Changes to a minibinder against the Pseudomonas leucine-responsive regulatory protein

The target is the leucine-responsive regulatory protein from Pseudomonas.

Target sequence: MSETPCWRRLKRLEENGFISRYEAVLNKEALGYGIKAFVQLSVDAHTVEATRELEEKIKSHSGVFSFHNVTGDCDFIIQLICKNIDDYSFFIDKTLRDIPSIRKIKTFISLREITQNNHLNI

Starting binder: GSSGAGAIELFDEGEIKNEEDVERAVASFREQVERYDPSLEEIEMLLAILLRRLQSVSDPRVRRYGELQIAVLRAAYARKRRREAQ

A model of the two together, with the target as the first chain:
């Protein structure tokens, strides 16, 4: 009796919906990305329209790796990955500055990334 | 009132409205730098970011906060170089 080939096992996982996609984990330093930042926002958006406009402007920026509405002392947290200091400065000075409902921005620069486990491991 | 201009874009700067806010923010920043004890390369990266960001800051109090952050980082760099030379 032959063993089931690996490609058939993977195919069954895909067909059953357990695997929805494949992703590569990239080495950001080897690709030239230099800055990862965590940006906290506090906002005074009192309408659904103001909130939606804020969300659309931020999520459309290519450096936004993740963008979450959160509980706690701020309203949103953004993970930002920038190629260099100019990309970082553009996000803060242009993308965020053009959003009038933002009351407070607090930024933390990632010094050392201890782990990169961003996806479900099987 | 500073719609659109109320965004605070430097590291852990918080809301800077007066000189007392600057003093509090710098003290907090110094404590973070001491706690994290960044490497020489990490301090150099933070200095480069901060120097670039100061080019676009027009508020005199926010600018002074950034200049004080630079001073904190330079002192930390000198202390770390001396420690590693021992």
């Amino acid at each position: 009796m032959s063993e089931t080939p690996c490609w058939r096992r993977l195919k069954r996982l895909e067909e059953n919906g357990f695997i929805s996609r494949y992703e590569a984990v990239l080495n950001k330093e080897a690709l030239g990305y230099g800055i990862k930042a965590f940006v906290q926002l506090s906002v005074d958006a009192h309408t659904v329209e103001a909130t939606r406009e804020l969300e659309e402007k931020i999520k459309s920026h290519s450096g936004v790796f993740s963008f979450h509405n959160v509980t706690g002392d701020c309203d949103f947290i953004i993970q930002l990955i920038c190629k260099n200091i100019d990309d970082y400065s553009f996000f803060i000075d242009k993308t965020l500055r053009d959003i009038p409902s933002i009351r407070k921005i607090k930024t933390f620069i990632s010094l050392r990334e201890i782990t990169q486990n961003n996806h479900l491991n099987i | 009132g500073s719609s659109g201009a109320g965004a605070i874009e430097l590291f852990d700067e918080g809301e800077i409205k007066n000189e007392e806010d600057v003093e509090r923010a710098v003290a907090s920043f110094r404590e973070q730098v001491e706690r994290y004890d960044p490497s020489l390369e990490e301090i150099e990266m933070l200095l480069a970011i901060l120097l670039r960001r100061l080019q676009s800051v027009s508020d005199p109090r926010v600018r002074r906060y950034g200049e004080l952050q630079i001073a904190v980082l330079r002192a930390a760099y000198a202390r770390k170089r001396r420690r590693e030379a021992q």

All structures and binding changes here come from a computational model of the interface, and none is measured.

The first candidate changes the binder with p.Leu10Ala, p.Phe11Asn, p.Ile49Val and p.Arg53Ile. In the binder's strand, Leu10 grazes target Thr107 and Phe11 hydrogen-bonds to it, backbone to backbone. In its second helix, Ile49 packs against target Ile35, Ile85, Tyr88 and Ile109, while Arg53 lies against target Tyr88, Ser89 and Ile92 and forms a salt bridge with Asp93. The predicted verdict is a loss. No reliable pose emerges, perhaps because smaller side chains leave hydrophobic surface uncovered.

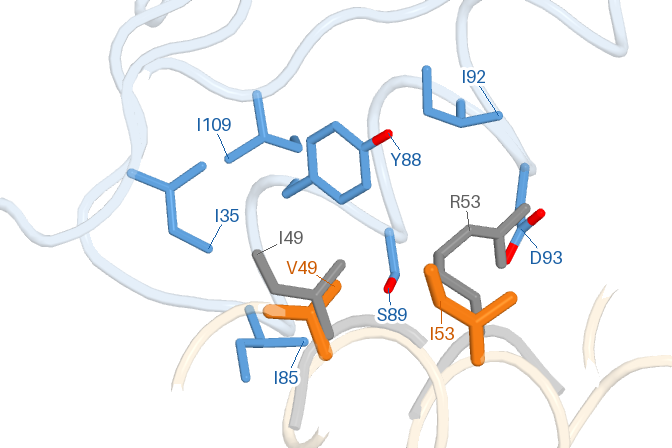
Changes p.Arg53Ile and p.Ile49Val, overlaid on the earlier pose near target Ile85, Tyr88 and Asp93, with old side chains gray, new ones orange and target residues blue. In every panel, a dashed line is a polar contact in that particular model; the text counts only contacts that most of the models share.

The next candidate carries p.Ala7Gln, p.Phe11Leu and p.Glu15Asn. Besides Phe11, it replaces strand residue Ala7, which has no stable contact, and loop residue Glu15, which bridges to target Arg103 and touches Lys104. Of the two designs, the starting one is the better predicted binder. The variant cannot be placed reliably, and losing an acid beside basic residues may contribute.

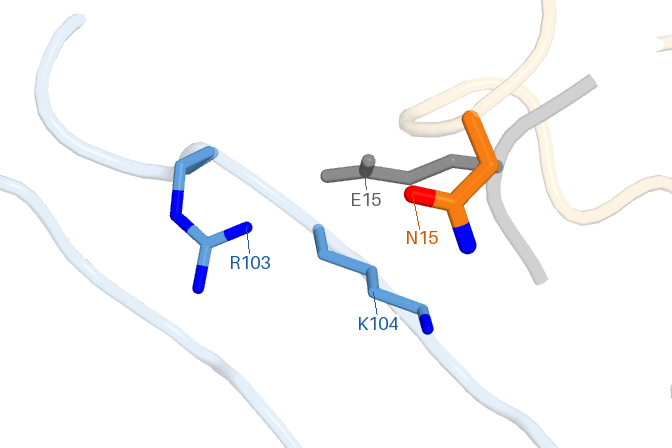
Change p.Glu15Asn beside target Arg103 and Lys104.

Another combines p.Phe11Met, p.Gly14Ser, p.Ala48Lys and p.Arg52Phe. Binder Gly14, in the loop, grazes target Lys104. From the second helix, Ala48 brushes target Ile85, while Arg52 packs against it and bridges to target Asp86. The computed call is unfavorable. The pose is uncertain, though phenylalanine could not keep that salt bridge.

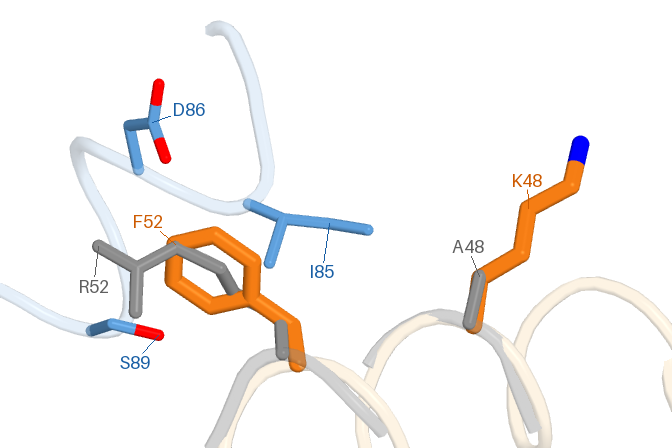
Changes p.Arg52Phe and p.Ala48Lys near target Ile85, Asp86 and Ser89.

The pair p.Gly4Trp and p.Arg52His replaces the same arginine and an N-terminal loop glycine with no lasting contact. Predicted binding is about unchanged, so the starting design stays. Binder Trp4 covers target Phe38, Ile77 and Phe108, and His52 keeps target Ile85 but trades the salt bridge for a hydrogen bond to Ser89. New packing may offset the lost charge pair.

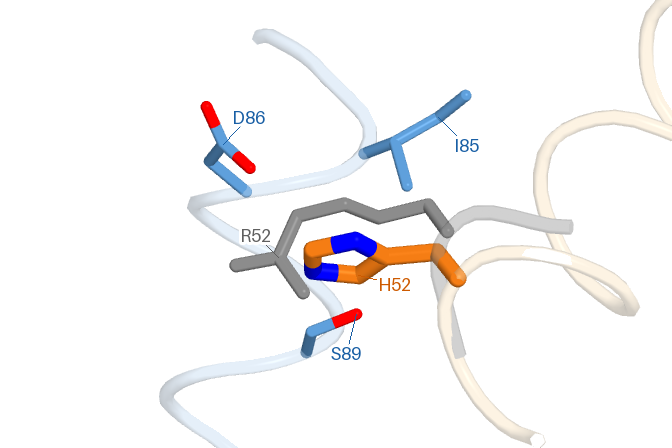
Change p.Arg52His with target Ile85, Asp86 and Ser89.

Changes p.Leu10Met, p.Glu42Leu and p.Arg52Leu revisit two positions and add binder Glu42, which rests against target Leu111 from the second helix. This variant is predicted to bind worse. It has no dependable pose, and removal of the bridge to target Asp86 is one possible cause.

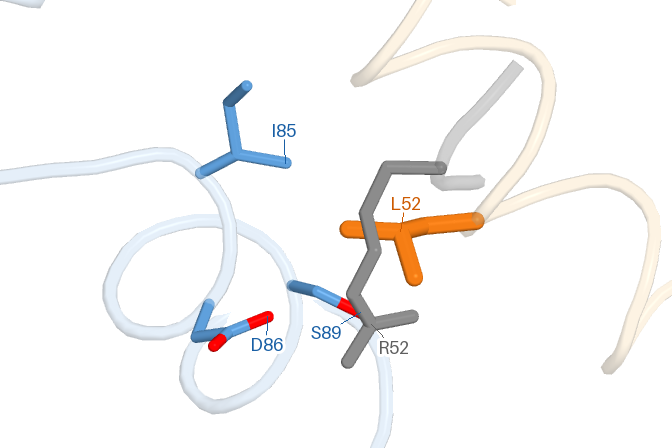
Change p.Arg52Leu facing target Ile85, Asp86 and Ser89.

With p.Gly6Gln, p.Leu10Glu and p.Arg53Tyr, the newly varied position is binder Gly6, a loop residue that skims target Lys104. In the model, these changes appear to weaken binding. The pose is unresolved, but tyrosine would lack arginine's attraction to target Asp93.

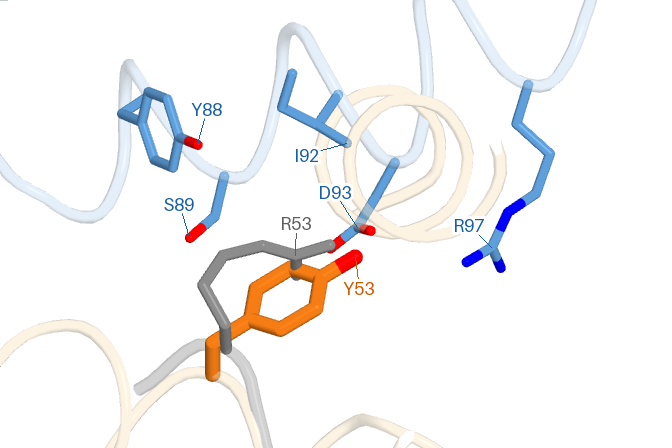
Change p.Arg53Tyr, overlaid on the earlier pose near target Tyr88, Ile92 and Asp93.

The set p.Ala7Arg, p.Glu9Asp, p.Phe11Met and p.Arg53Lys includes binder Glu9, a strand residue in light contact with target Ile105 and Thr107. The modelled verdict is a loss. Charge is preserved at positions 9 and 53, and no trustworthy pose is available to explain the result.

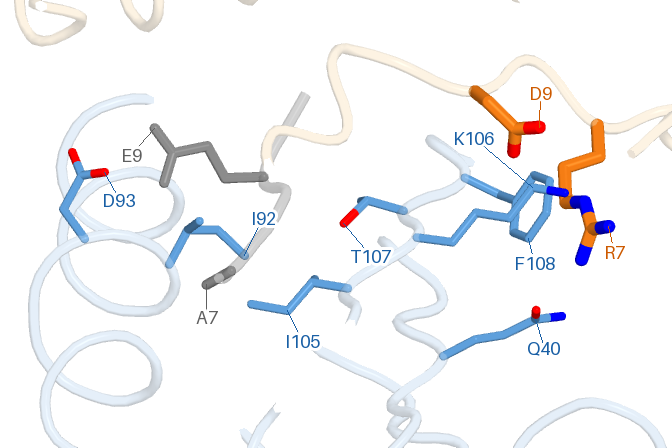
Changes p.Glu9Asp and p.Ala7Arg, overlaid on the earlier pose near target Ile105 through Phe108.

Next come p.Asp12Ala and p.Tyr36Leu. Binder Asp12, in the strand, grazes target Lys106, and Tyr36, in the first helix, has no steady partner. Of the two designs, the variant is predicted to bind better and becomes the best design so far. Ala12 only brushes target Ile105 and Lys106, and Leu36 target Leu111. However, binder Gly6 gains a backbone hydrogen bond with target Leu111, and Phe11 now packs against target Ile92 and Ile105, suggesting an indirect benefit through better seating.

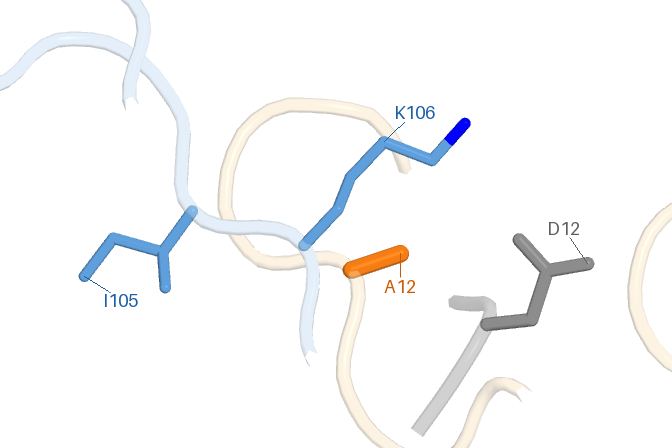
Change p.Asp12Ala beside target Ile105 and Lys106, with the old binder overlaid on the new pose.

On this background, p.Glu9Met, p.Phe11Ile and p.Leu36Tyr restore the tyrosine and alter two strand residues: Glu9, now against target Phe108, and Phe11, against target Ile92, Ile105 and Thr107. The computed call is strongly unfavorable. No reliable pose remains, and undoing part of the preceding gain may contribute.

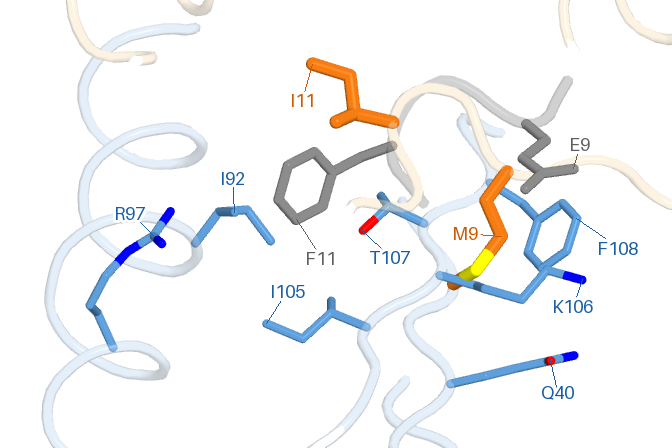
Changes p.Phe11Ile and p.Glu9Met, overlaid on the earlier pose near target Ile92, Thr107 and Phe108.

The following candidate has p.Gly4Glu, p.Glu9Lys, p.Glu15Tyr and p.Ser56Ala. Binder Gly4 skims target Arg112 and Ile114, Glu15 bridges to target Lys104, and Ser56, in the second helix, hydrogen-bonds to target Asp93. Predicted binding is weakened relative to the best design so far. Glu4 finds no partner, Lys9 meets target Lys106 and Phe108, Tyr15 packs without a salt bridge, and Ala56 touches target Asp93. Binder Phe11 also loses packing. A poorer charge match to the target's lysines is a plausible cause.

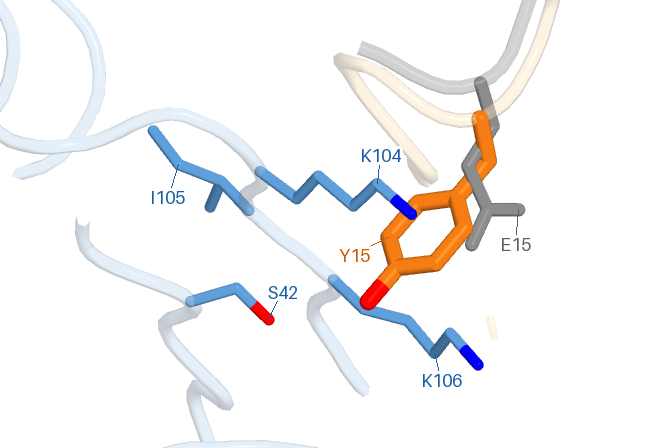
Change p.Glu15Tyr beside target Lys104 and Lys106.

Changes p.Glu9Leu, p.Phe11Gly and p.Glu15Asp replace binder side chains that contact target Phe108, Ile92 and Lys104, respectively. The variant is expected to bind worse. The pose shifts, all three new residues make only glancing contact, and binder Gly6 and Ile8 lose their backbone bonds to target Leu111 and Ile109. Disrupted strand pairing probably accounts for the loss.

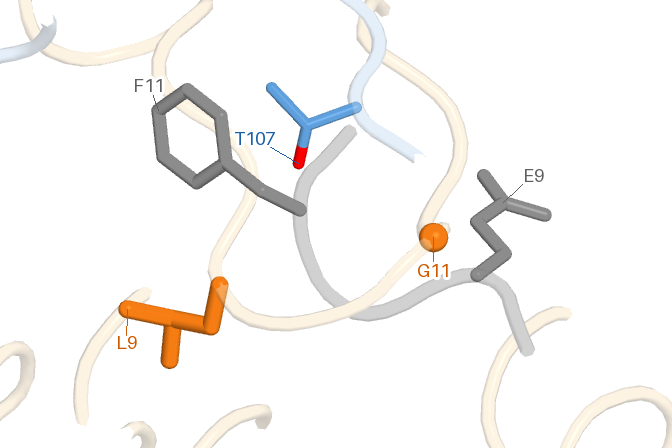
Changes p.Phe11Gly and p.Glu9Leu near target Thr107, with the old binder overlaid on the new pose.

The set p.Gly4Tyr, p.Glu42Gln and p.Gly66Ala alters the loop glycine near target Arg112, the glutamate against target Leu111, and a third-helix residue with no stable contact. In the model it appears to improve binding, and it is carried forward. Binder Tyr4 packs against target Phe38, Gln40 and Phe108 and hydrogen-bonds to Gln40. Binder Gln42 adds a hydrogen bond to the backbone of target Leu111, while Ala66 stays unengaged. The new bonds may matter, since aromatic packing by Trp4 came with no net gain, but no change is isolated.

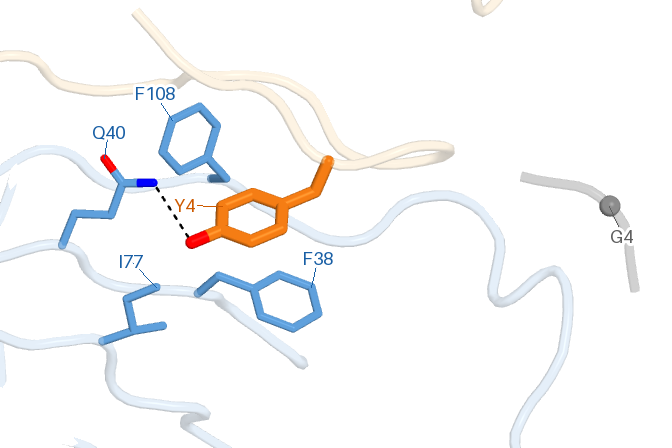
Change p.Gly4Tyr among target Phe38, Gln40, Ile77 and Phe108, with the old binder overlaid on the new pose.

Then p.Ser3Pro joins p.Glu9Leu and p.Phe11Gly. Binder Ser3, in the loop, grazes target Phe108, Glu9 packs against that ring, and Phe11 now lies against target Tyr88 and Thr107. Between this variant and the best design so far, the prediction favors the variant, which is kept. Pro3 and Leu9 both pack against target Phe108, Leu9 also reaches target Lys106, and Gly11 retains backbone bonding to target Thr107. Nonpolar cover for the ring may help. The same two strand changes accompanied a loss earlier, so their effect seems to depend on context.

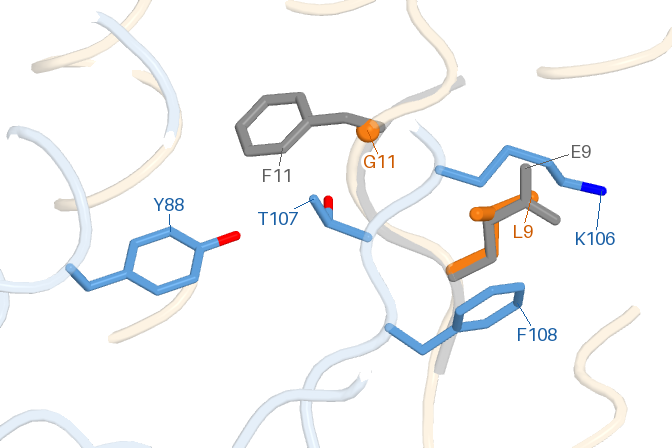
Changes p.Phe11Gly and p.Glu9Leu with target Tyr88, Lys106, Thr107 and Phe108.

Another candidate carries p.Ala5Gly, p.Leu9Pro, p.Glu13Ala and p.Gly14Lys. Binder loop residues Ala5 and Gly14 touch the target only lightly, whereas Leu9 covers target Phe108, and strand residue Glu13 pairs with the backbone of target Ile105 and bridges to Arg97. The predicted verdict is a large loss. The pose is unresolved, but proline lacks an amide hydrogen and may distort the strand.

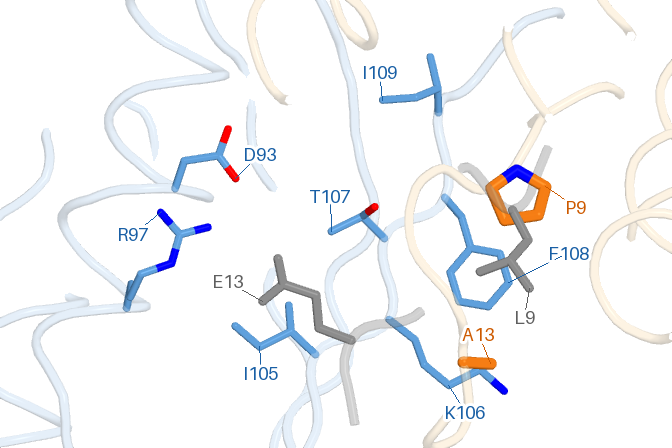
Changes p.Glu13Ala and p.Leu9Pro, overlaid on the earlier pose near target Arg97, Ile105 and Phe108.

Among p.Glu15Asp, p.Asn18Ser and p.Arg61Tyr, only the first alters a contact, with target Lys104 and Lys106. The others lie in a loop and the third helix. Computed binding is essentially unchanged, and the changes are not kept. Ser18 and Tyr61 make no lasting contact, while Asp15 bridges to both target lysines, suggesting that either acid serves on this background.

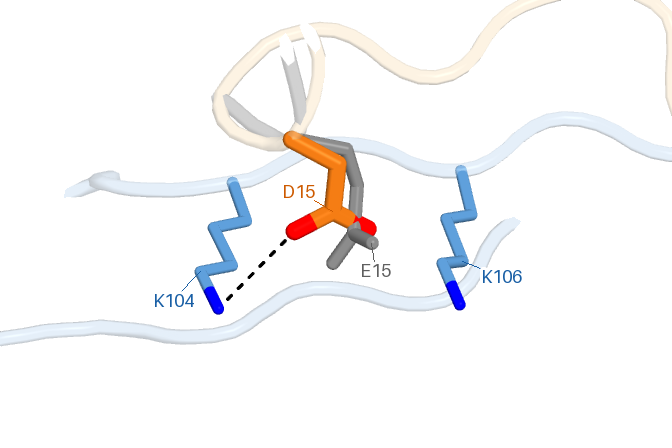
Change p.Glu15Asp with target Lys104 and Lys106.

Next are p.Ala5Pro, p.Leu10Val, p.Ala25Tyr and p.Ser56Ala. Binder Ala5 skims target Arg112 and Ile114, Leu10 pairs with target Thr107 and packs against Ile109, and Ser56 has a backbone hydrogen bond to target Arg97. Ala25, in the first helix, has no partner. The modelled call is favorable, and all four changes are retained. Pro5 packs against target Ile114, Val10 preserves leucine's contacts, Tyr25 stays unengaged and Ala56 grazes target Asp93. Binder Met45 and Arg52 gain packing against target Ile85. A stiffer loop and a strand-favoring valine could both contribute.

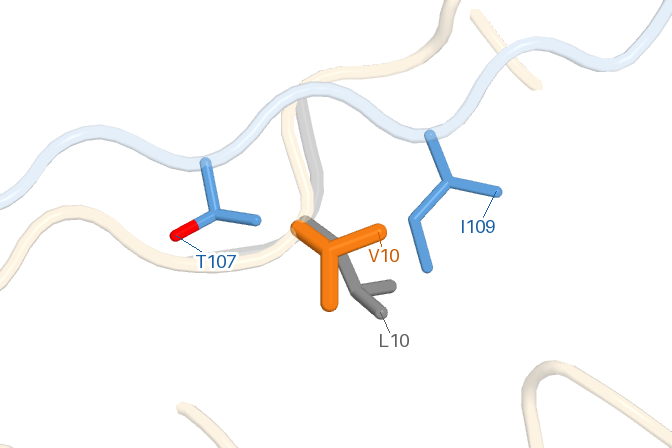
Change p.Leu10Val beside target Thr107 and Ile109.

The pair p.Gly14Ser and p.Ala56Leu enlarges two binder residues, one brushing target Arg103 and Lys104 and the other target Asp93. Predicted binding falls below that of the best design so far. Ser14 hydrogen-bonds to the backbone of target Ile105, and Leu56 packs against target Ser89 and Asp93. Yet binder Glu13 loses its pairing with target Ile105 and Met45 leaves target Ile85, so the new contacts may displace more useful ones.

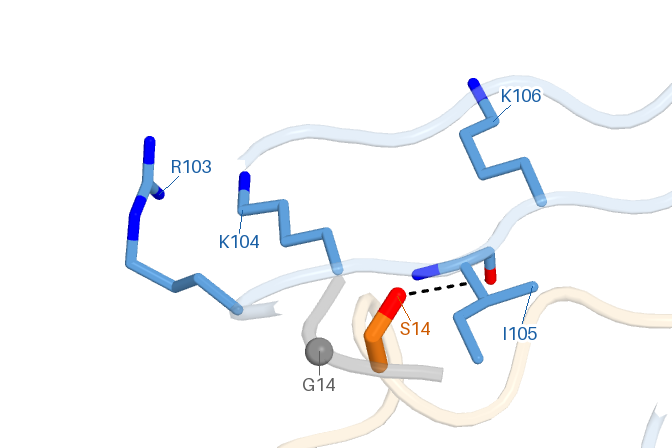
Change p.Gly14Ser near target Arg103 through Lys106.

Changes p.Ile8Phe, p.Met45Gln, p.Ala48Arg and p.Ile49Met span the strand and second helix. Binder Ile8 pairs with target Ile109 and touches Leu111. Met45 covers target Ile35 and Ile85, Ala48 grazes the latter, and Ile49 meets target Ile85 and Tyr88. The variant is predicted to bind far worse. Phe8 keeps the old contacts, and Arg48 and Met49 add packing, but Gln45 abandons both isoleucines for a hydrogen bond to the backbone of target Gly34. Polarity at this hydrophobic patch may be costly, although the contacts do not fully explain so large a loss.

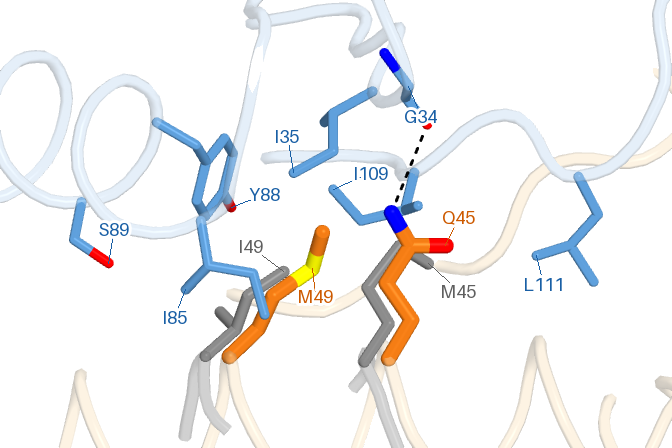
Changes p.Ile49Met and p.Met45Gln near target Gly34, Ile35, Ile85 and Tyr88.

The set p.Gly6Thr, p.Ile8Met and p.Val10Lys alters binder residues whose backbones bond to target Leu111 and Arg112, Ile109, and Thr107, respectively. In the model, it appears to leave binding much weaker. No credible pose results. Threonine may not fit the glycine's loop conformation, and lysine would bring charge against target Ile109.

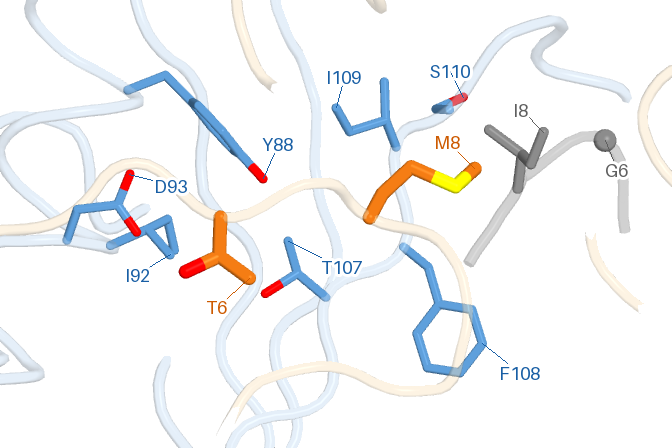
Changes p.Gly6Thr and p.Ile8Met, overlaid on the earlier pose near target Thr107 through Ser110.

The best design overall is predicted to bind far better than the start, with a confidently modelled interface. It carries p.Ser3Pro, p.Gly4Tyr, p.Ala5Pro, p.Glu9Leu, p.Leu10Val, p.Phe11Gly, p.Asp12Ala, p.Ala25Tyr, p.Tyr36Leu, p.Glu42Gln, p.Ser56Ala and p.Gly66Ala.

Final binder: GSPYPGAILVGAEGEIKNEEDVERYVASFREQVERLDPSLEQIEMLLAILLRRLQAVSDPRVRRYAELQIAVLRAAYARKRRREAQ

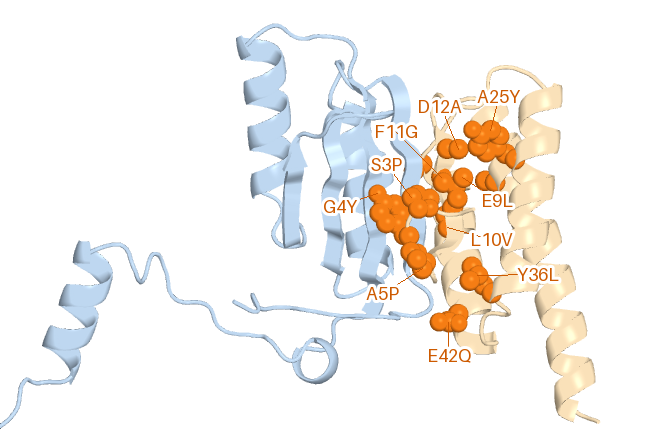
The final complex, with the target pale blue, the binder pale orange and side chains that differ from the start as orange spheres.

The predictions favor a binder that pairs its backbone with the target from Ile105 to Arg112, through binder Gly6, Ile8, Val10, Gly11 and Glu13. Around target Phe108 they favor nonpolar residues at binder positions 3 and 9 and, at position 4, an aromatic able to hydrogen-bond to target Gln40. Binder Pro5 covers target Ile114, while Leu36 and the amide-bearing Gln42 meet target Leu111. Hydrophobic side chains at binder positions 45, 46 and 49 suit target Ile35, Ile85, Tyr88 and Ile109. An acid at position 15 complements target Lys104, and arginines at 52 and 53 complement target Asp86 and Asp93.

The predictions disfavor candidates that remove those charges, put proline in the strand, place polar residues at positions 10 or 45, or enlarge binder Gly6, Gly14 or Ala56. Because every candidate combines changes, these preferences for individual positions remain inferences.